A tryptophan sits in a loop beside a stretch of acidic helix on our target, a DUF7674 domain-containing protein from Promicromonospora citrea. The binder facing it is a nanobody. Every structure and outcome here comes from prediction, and nothing has been measured at the bench.

Target sequence: MNSAERTVVDLVREIPYFEDVLLAHSFAPDVVLPHVFFSLVLEEVMADFNSSANSFDRAALFAFLERCLAGRQEEVVEVVTTSFIDDLPWPGQEGEEIVDELPPLLAEEYRRSHSTG

Starting nanobody: QVQLQESGGGTVQPGGSLKLSCSAAPEIASRITQVGWFRQAPGQEREFVAGINLRRGITYYADSVKGRFTISRDNAMNAVYLQMNSVKAEDTAVYYCAARAVLYDEDEFERKLYWGQGTQVTVSS

Co-folded model of the target and the binder:
């Protein structure tokens, strides 16, 4: 199991709310698909944020992702940036206010990928 | 050399329609993961209009254009369009396409954001 696959398992261990996402993200047992998983995590986050449901600890999720970036393992950084951060709302898009909740490393990556000039 | 090229701008009457195109140079086309349309009116900041995630087919819109504009892609994956319907005077702006590409070279990973040069849309009676 590579570092990105291990990160998926660690996230679910830390935030059990995402166990259903892990079980649903692949129809092959034993297979972990990190890009698919984090894409589904983002969808869940945005649905929860936009509805104000507060179904899970969003700050804990962002702290987890912040540690992923701080760890600087290329496979993990690639997954978090391309399958989570890059899909966060642009300025002017519904839910853009979630960006105000990002810790520093996530916020920096967001600004790099969402610069308008 | 130009990496993204917009076309389709021009003058249109209020309530009319216009279709913008954004095409990518072949060198980057297969690596593009997201495309967005932005606009800038004189004296204003560049603002988001619409976007598409090419990996998932998910589309996004600014509140000001929801229901009037549609972003879509060519099945050949070489072009992305912005269909502008029911246009208003406040839609007058220079429209830019932007594309996010993921580049992977040996042990390096890089994300780039490319911008087109812009195409003018003018809504006037």

That tryptophan is Trp90, and the nanobody's Phe38, Phe48 and Leu113 start out against it. Numbering runs sequentially along each chain, without an antibody scheme. All substitutions are in the nanobody.

## Trial 1

Q: Gln34 in CDR1 hydrogen-bonds to the target's Asp87 and Asp86 backbone. In CDR2, Arg55 grazes the target's Thr82 and Ser83, and Ile58 its Glu43. What follows from changing glutamine 34 to arginine, arginine 55 to aspartate and isoleucine 58 to valine?

A: The modelled interaction gets stronger, making this the best design so far. Arg34 forms a salt bridge with Asp87 and a hydrogen bond to the Thr82 backbone. Asp55 has no steady contact, and Val58 still grazes Glu43. The charge pairing may help, but the substitutions share the credit.

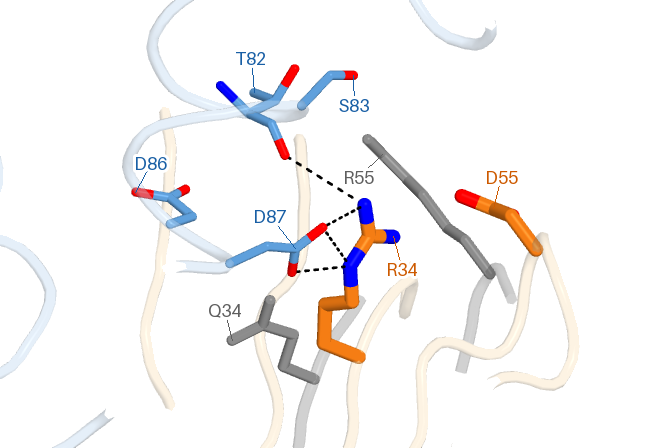
Glutamine 34 to arginine and arginine 55 to aspartate, with old side chains gray, new ones orange and the target's Thr82, Ser83, Asp86 and Asp87 blue. Here and below, any dashes link polar atoms that lie close in one sampled model; the text goes by what most predictions agree on, which may be fewer bonds.

## Trial 2

Q: Arg34 pairs with the target's Asp87, Val58 skims its Glu43, and Tyr104 in CDR3 packs against and hydrogen-bonds to its Glu78. How do arginine 34 to leucine, valine 58 to isoleucine and tyrosine 104 to alanine fare?

A: The variant underperforms badly in silico and cannot be placed reliably on the target. Neither leucine nor alanine has a side chain that can hydrogen-bond, which may matter on this polar surface.

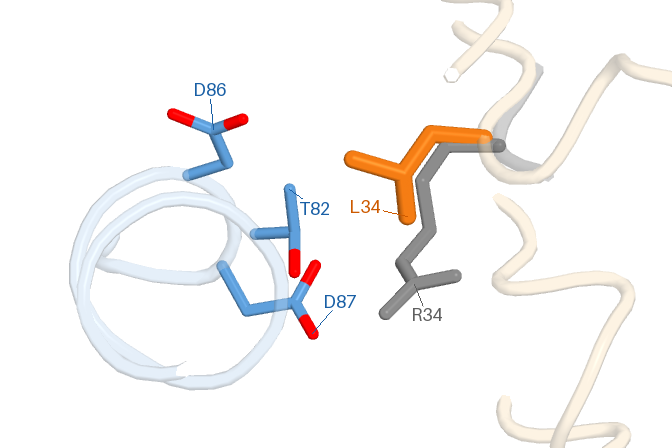
Arginine 34 to leucine, laid onto the earlier pose near the target's Thr82, Asp86 and Asp87.

## Trial 3

Q: In CDR3, Arg111 lies on the target's Thr81 and Thr82 and forms salt bridges with its Asp86 and Glu109, while Leu113 rests on Trp90. Tyr60 in CDR2 brushes the target's Gln93. What about tyrosine 60 to serine, arginine 111 to serine and leucine 113 to lysine?

A: The modelled interaction gets much weaker, with no dependable pose. Lost salt bridges or a charge beside Trp90 could each contribute.

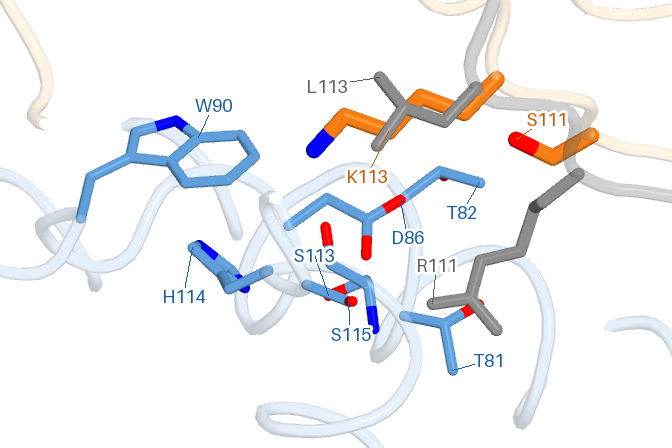
Arginine 111 to serine and leucine 113 to lysine, laid onto the earlier pose near the target's Thr81, Asp86 and Trp90.

## Trial 4

Q: Take those positions again, facing the target's Gln93, Asp86 and Glu109, and Trp90. Do tyrosine 60 to phenylalanine, arginine 111 to leucine and leucine 113 to lysine behave differently?

A: This variant also underperforms heavily in silico, and its placement is uncertain. Keeping a ring at 60 and some bulk at 111 is apparently not enough, though Lys113 remains a suspect too.

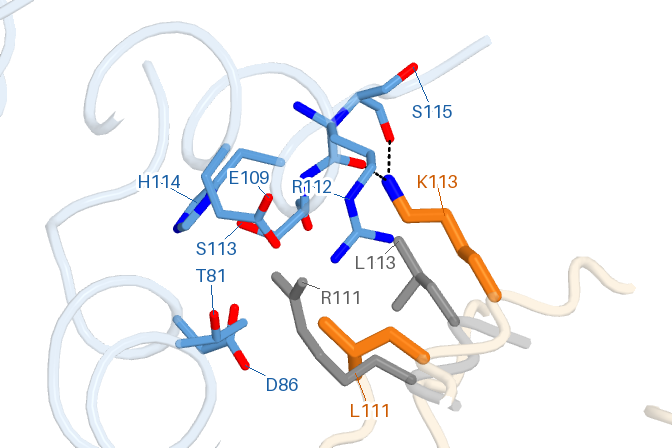
Arginine 111 to leucine and leucine 113 to lysine, with the target's Thr81, Asp86, Glu109 and Ser113.

## Trial 5

Q: Arg34 meets the target's Asp87 and Thr82 backbone. What does arginine 34 to lysine do alone?

A: The modelled interaction is essentially unchanged, and Arg34 stays. Lysine reproduces the contacts, and the nanobody's Asn53 gains a hydrogen bond to Asp87. Either positive side chain seems able to fill this role.

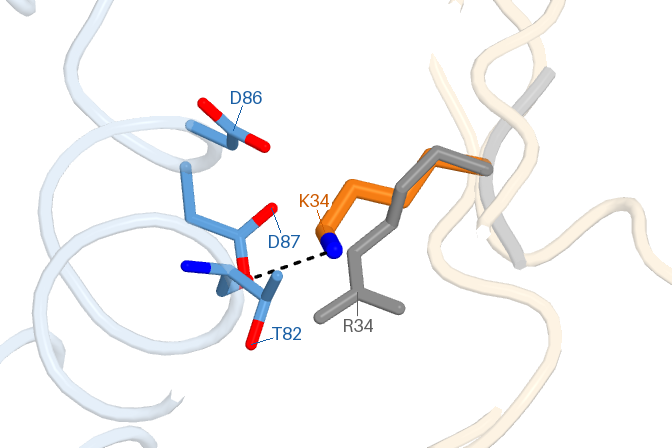
Arginine 34 to lysine, beside the target's Thr82, Asp86 and Asp87.

## Trial 6

Q: Asp55 holds no steady contact with the target. Does restoring the original residue, aspartate 55 to arginine, matter?

A: The variant underperforms in silico. Arg55 only grazes the target's His35, Thr82 and Ser83, and the contacts do not explain the loss. With Arg34 present, aspartate is the favored residue.

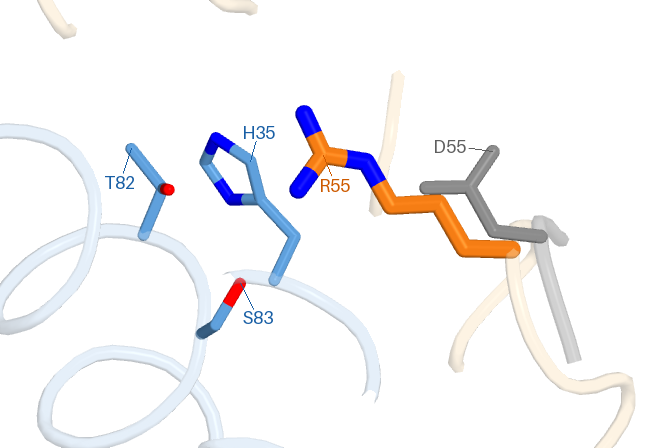
Aspartate 55 to arginine, near the target's His35, Thr82 and Ser83.

## Trial 7

Q: Asn53 in CDR2 lightly touches the target's Asp87, Tyr104 meets its Glu78, and Arg111 bridges its Asp86 and Glu109. What comes of asparagine 53 to glycine, tyrosine 104 to lysine and arginine 111 to lysine?

A: The modelled interaction becomes far weaker, and no trustworthy pose emerges. Lysine keeps the charge at 111 but lacks arginine's broad hydrogen-bonding tip. That could matter, as could either other substitution.

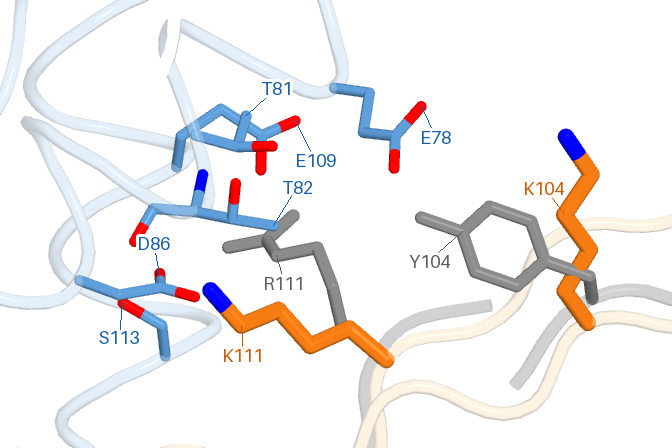
Arginine 111 to lysine and tyrosine 104 to lysine, laid onto the earlier pose near the target's Glu78, Asp86 and Glu109.

## Trial 8

Q: Arg111 reaches across the target's Thr81 and Thr82 to Asp86 and Glu109. What happens with just arginine 111 to threonine?

A: In silico, it underperforms by a wide margin. Thr111 hydrogen-bonds to the target's Arg112, but the old packing and salt bridges vanish. The nanobody's Arg100 gains a salt bridge with Asp86, evidently without compensating. Position 111 appears to need reach and charge.

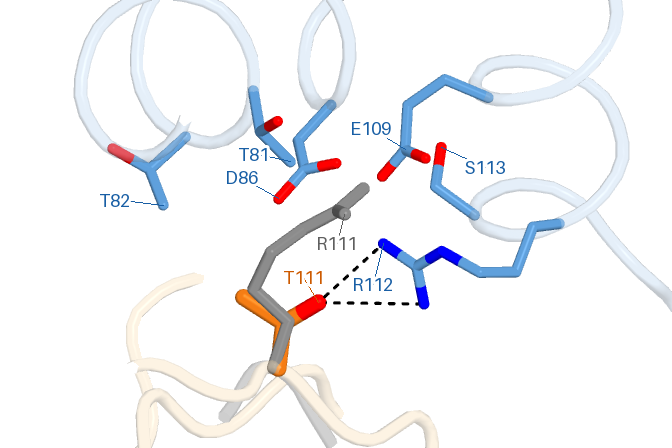
Arginine 111 to threonine, among the target's Thr81, Asp86, Glu109 and Arg112.

## Trial 9

Q: Tyr60 skims the target's Gln93, Asp107 in CDR3 skims its Glu74, and Leu113 packs against Trp90. Where do tyrosine 60 to arginine, aspartate 107 to proline and leucine 113 to glycine lead?

A: They lead to a much weaker modelled interaction and an unreliable pose, even with Arg111 intact. Glycine removes packing against Trp90 and proline may distort the loop, but the cause is not isolated.

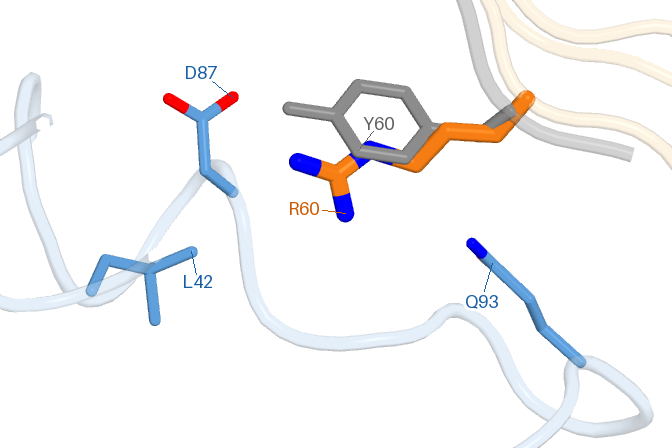
Tyrosine 60 to arginine, with the target's Leu42, Asp87 and Gln93.

## Trial 10

Q: Return to Arg111, between the target's Asp86 and Glu109. What is the effect of arginine 111 to glycine?

A: The design severely underperforms in silico and has no convincing placement. Taken with the threonine result, this suggests that the arginine side chain anchors the interface.

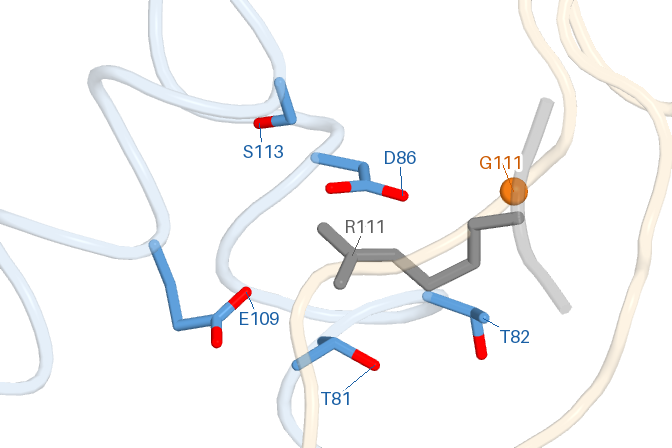
Arginine 111 to glycine, laid onto the earlier pose near the target's Thr81, Thr82, Asp86 and Glu109.

## Trial 11

Q: Asp107 makes only glancing contact with the target's Glu74. How does aspartate 107 to glycine compare?

A: It performs about equally in silico and is not kept. Gly107 still skims Glu74, so this side chain probably contributes little.

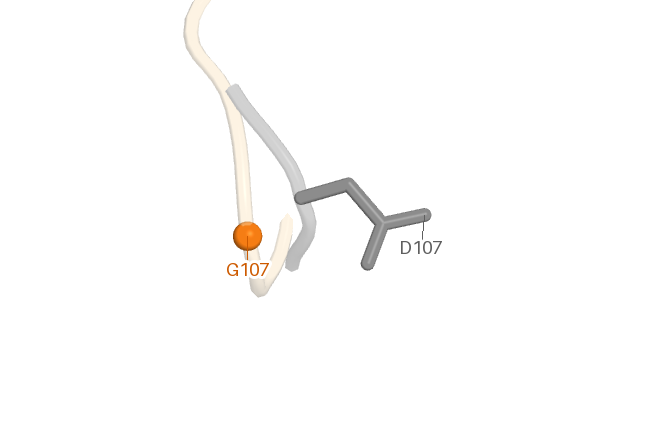
Aspartate 107 to glycine, with the old binder laid onto the new pose and no target residue close enough to draw.

## Trial 12

Q: Arg34 holds the target's Asp87 and Thr82 backbone. What do we expect from arginine 34 to tyrosine?

A: It outperforms in silico and becomes the best design so far. Tyr34 gives up those contacts to pack against Trp90 and hydrogen-bond to it. The nanobody's Asn53 now hydrogen-bonds to Asp87, and Arg111 adds a bond to the target's Glu109 backbone. Engaging the tryptophan with a polar ring plausibly outweighs the lost salt bridge.

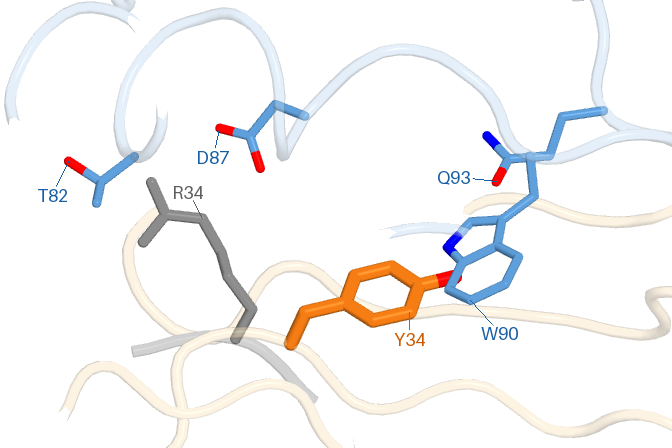
Arginine 34 to tyrosine, with the target's Thr82, Asp87, Trp90 and Gln93.

## Trial 13

Q: In CDR3, Glu108 brushes the target's Glu74, Arg111 holds its Asp86 and Glu109, and Leu113 lies against Trp90. What results from glutamate 108 to alanine, arginine 111 to threonine and leucine 113 to tyrosine?

A: The modelled interaction is far weaker, and the pose is in doubt. Thr111 was already costly alone, so we learn little about its companions.

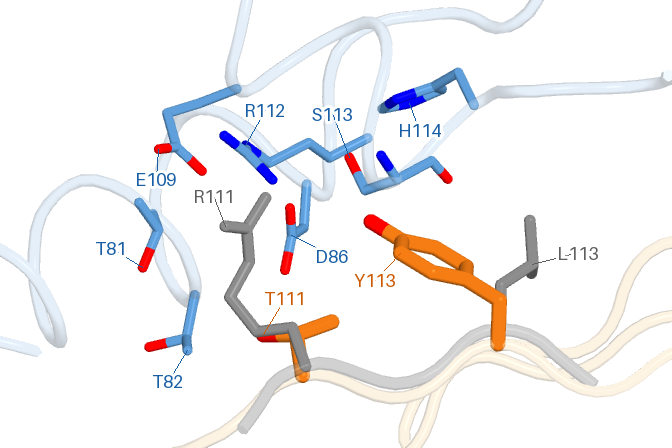
Arginine 111 to threonine and leucine 113 to tyrosine, laid onto the earlier pose near the target's Asp86, Glu109 and His114.

## Trial 14

Q: Arg100 in CDR3 packs against the target's Asp86 and Ser113 and hydrogen-bonds to their backbones. Arg111 and Leu113 sit as before. How about arginine 100 to leucine, arginine 111 to tryptophan and leucine 113 to proline?

A: The combination greatly underperforms in silico, without a credible pose. Losing Arg111 could be enough to explain this, leaving Leu100 and Pro113 unjudged.

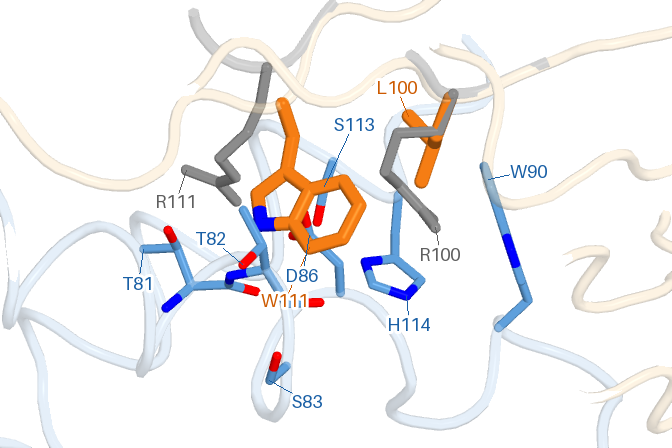
Arginine 111 to tryptophan and arginine 100 to leucine, laid onto the earlier pose near the target's Thr81, Asp86, Trp90 and Ser113.

## Trial 15

Q: Tyr34 engages the target's Trp90, Asp55 has no steady partner, and Arg100 meets the target's Asp86 and Ser113. What happens with tyrosine 34 to lysine, aspartate 55 to arginine and arginine 100 to isoleucine?

A: The modelled interaction gets much stronger, and all three substitutions enter the best design so far. Ile100 packs against the target's Asp86, Trp90, Ser113 and His114. Lys34 lies along Trp90 and hydrogen-bonds to His114 and the backbones of Asp86 and Leu88. Arg55 forms a salt bridge with Asp87 and bonds to the Thr82 backbone, as Arg34 once did.

Earlier, Lys34 alone was neutral and Arg55 alone unfavorable. Perhaps the smaller residue at 100 lets Lys34 turn toward Trp90, leaving Asp87 to Arg55, but no variant isolates that effect.

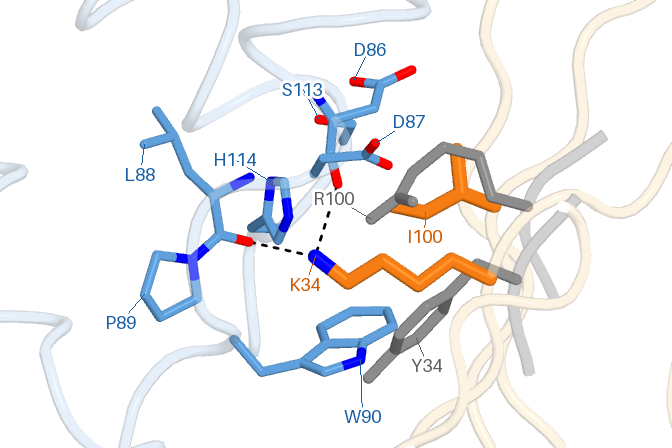
Arginine 100 to isoleucine and tyrosine 34 to lysine, among the target's Asp86, Leu88, Trp90, Ser113 and His114.

## Trial 16

Q: Arg55 pairs with the target's Asp87, Ile100 packs beside Trp90, and Tyr104 meets the target's Glu78. What follows from arginine 55 to asparagine, isoleucine 100 to threonine and tyrosine 104 to glutamine?

A: The modelled interaction gets weaker. Asn55 has no steady contact, Thr100 trades its packing for a hydrogen bond to the target's Ser113 backbone, and Gln104 bonds to Glu78 without packing against it. Any of these losses could contribute.

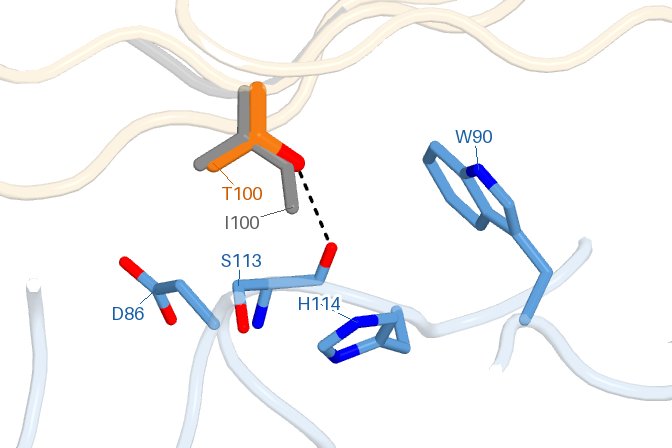
Isoleucine 100 to threonine, near the target's Asp86, Trp90, Ser113 and His114.

## The resulting design

The overall best comes from trial 15. It far outperforms the starting nanobody in silico, with a confidently predicted interface, and differs from it by glutamine 34 to lysine, isoleucine 58 to valine and arginine 100 to isoleucine.

Final sequence: QVQLQESGGGTVQPGGSLKLSCSAAPEIASRITKVGWFRQAPGQEREFVAGINLRRGVTYYADSVKGRFTISRDNAMNAVYLQMNSVKAEDTAVYYCAAIAVLYDEDEFERKLYWGQGTQVTVSS

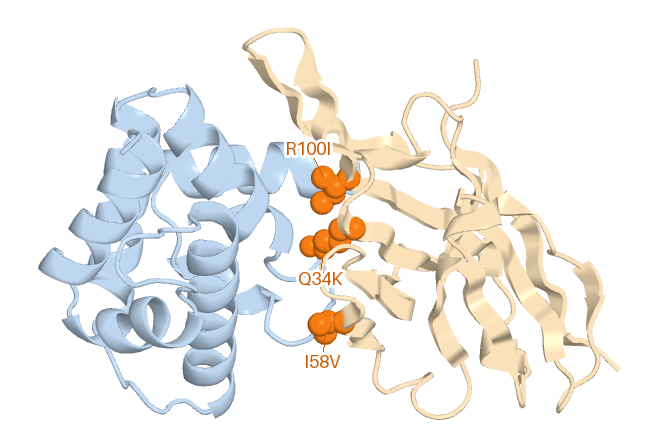
The final complex, with the target pale blue, the nanobody pale orange and side chains that differ from the start as orange spheres.

## What this target wants

The predictions most clearly favor arginine at nanobody position 111, reaching the target's Asp86 and Glu109. Every variant lacking it fares far worse, including those with no other substitution.

Around the target's Trp90, they favor nonpolar packing from Ile100, Leu113 and the framework's Phe38 and Phe48, although none was tested alone. Position 34 suits a side chain that can both pack on the tryptophan and hydrogen-bond, as tyrosine and lysine do. Arginine at 55 serves the target's Asp87 in the company of Lys34 and Ile100, but is disfavored alongside Arg34 and Arg100. Tyr104 offers packing and a hydrogen bond at the target's Glu78, while nanobody position 107 tolerates losing its side chain.

The predictions argue against shortening or neutralizing position 111 and, more tentatively, against stripping away the packing around Trp90 or judging positions 34, 55 and 100 independently.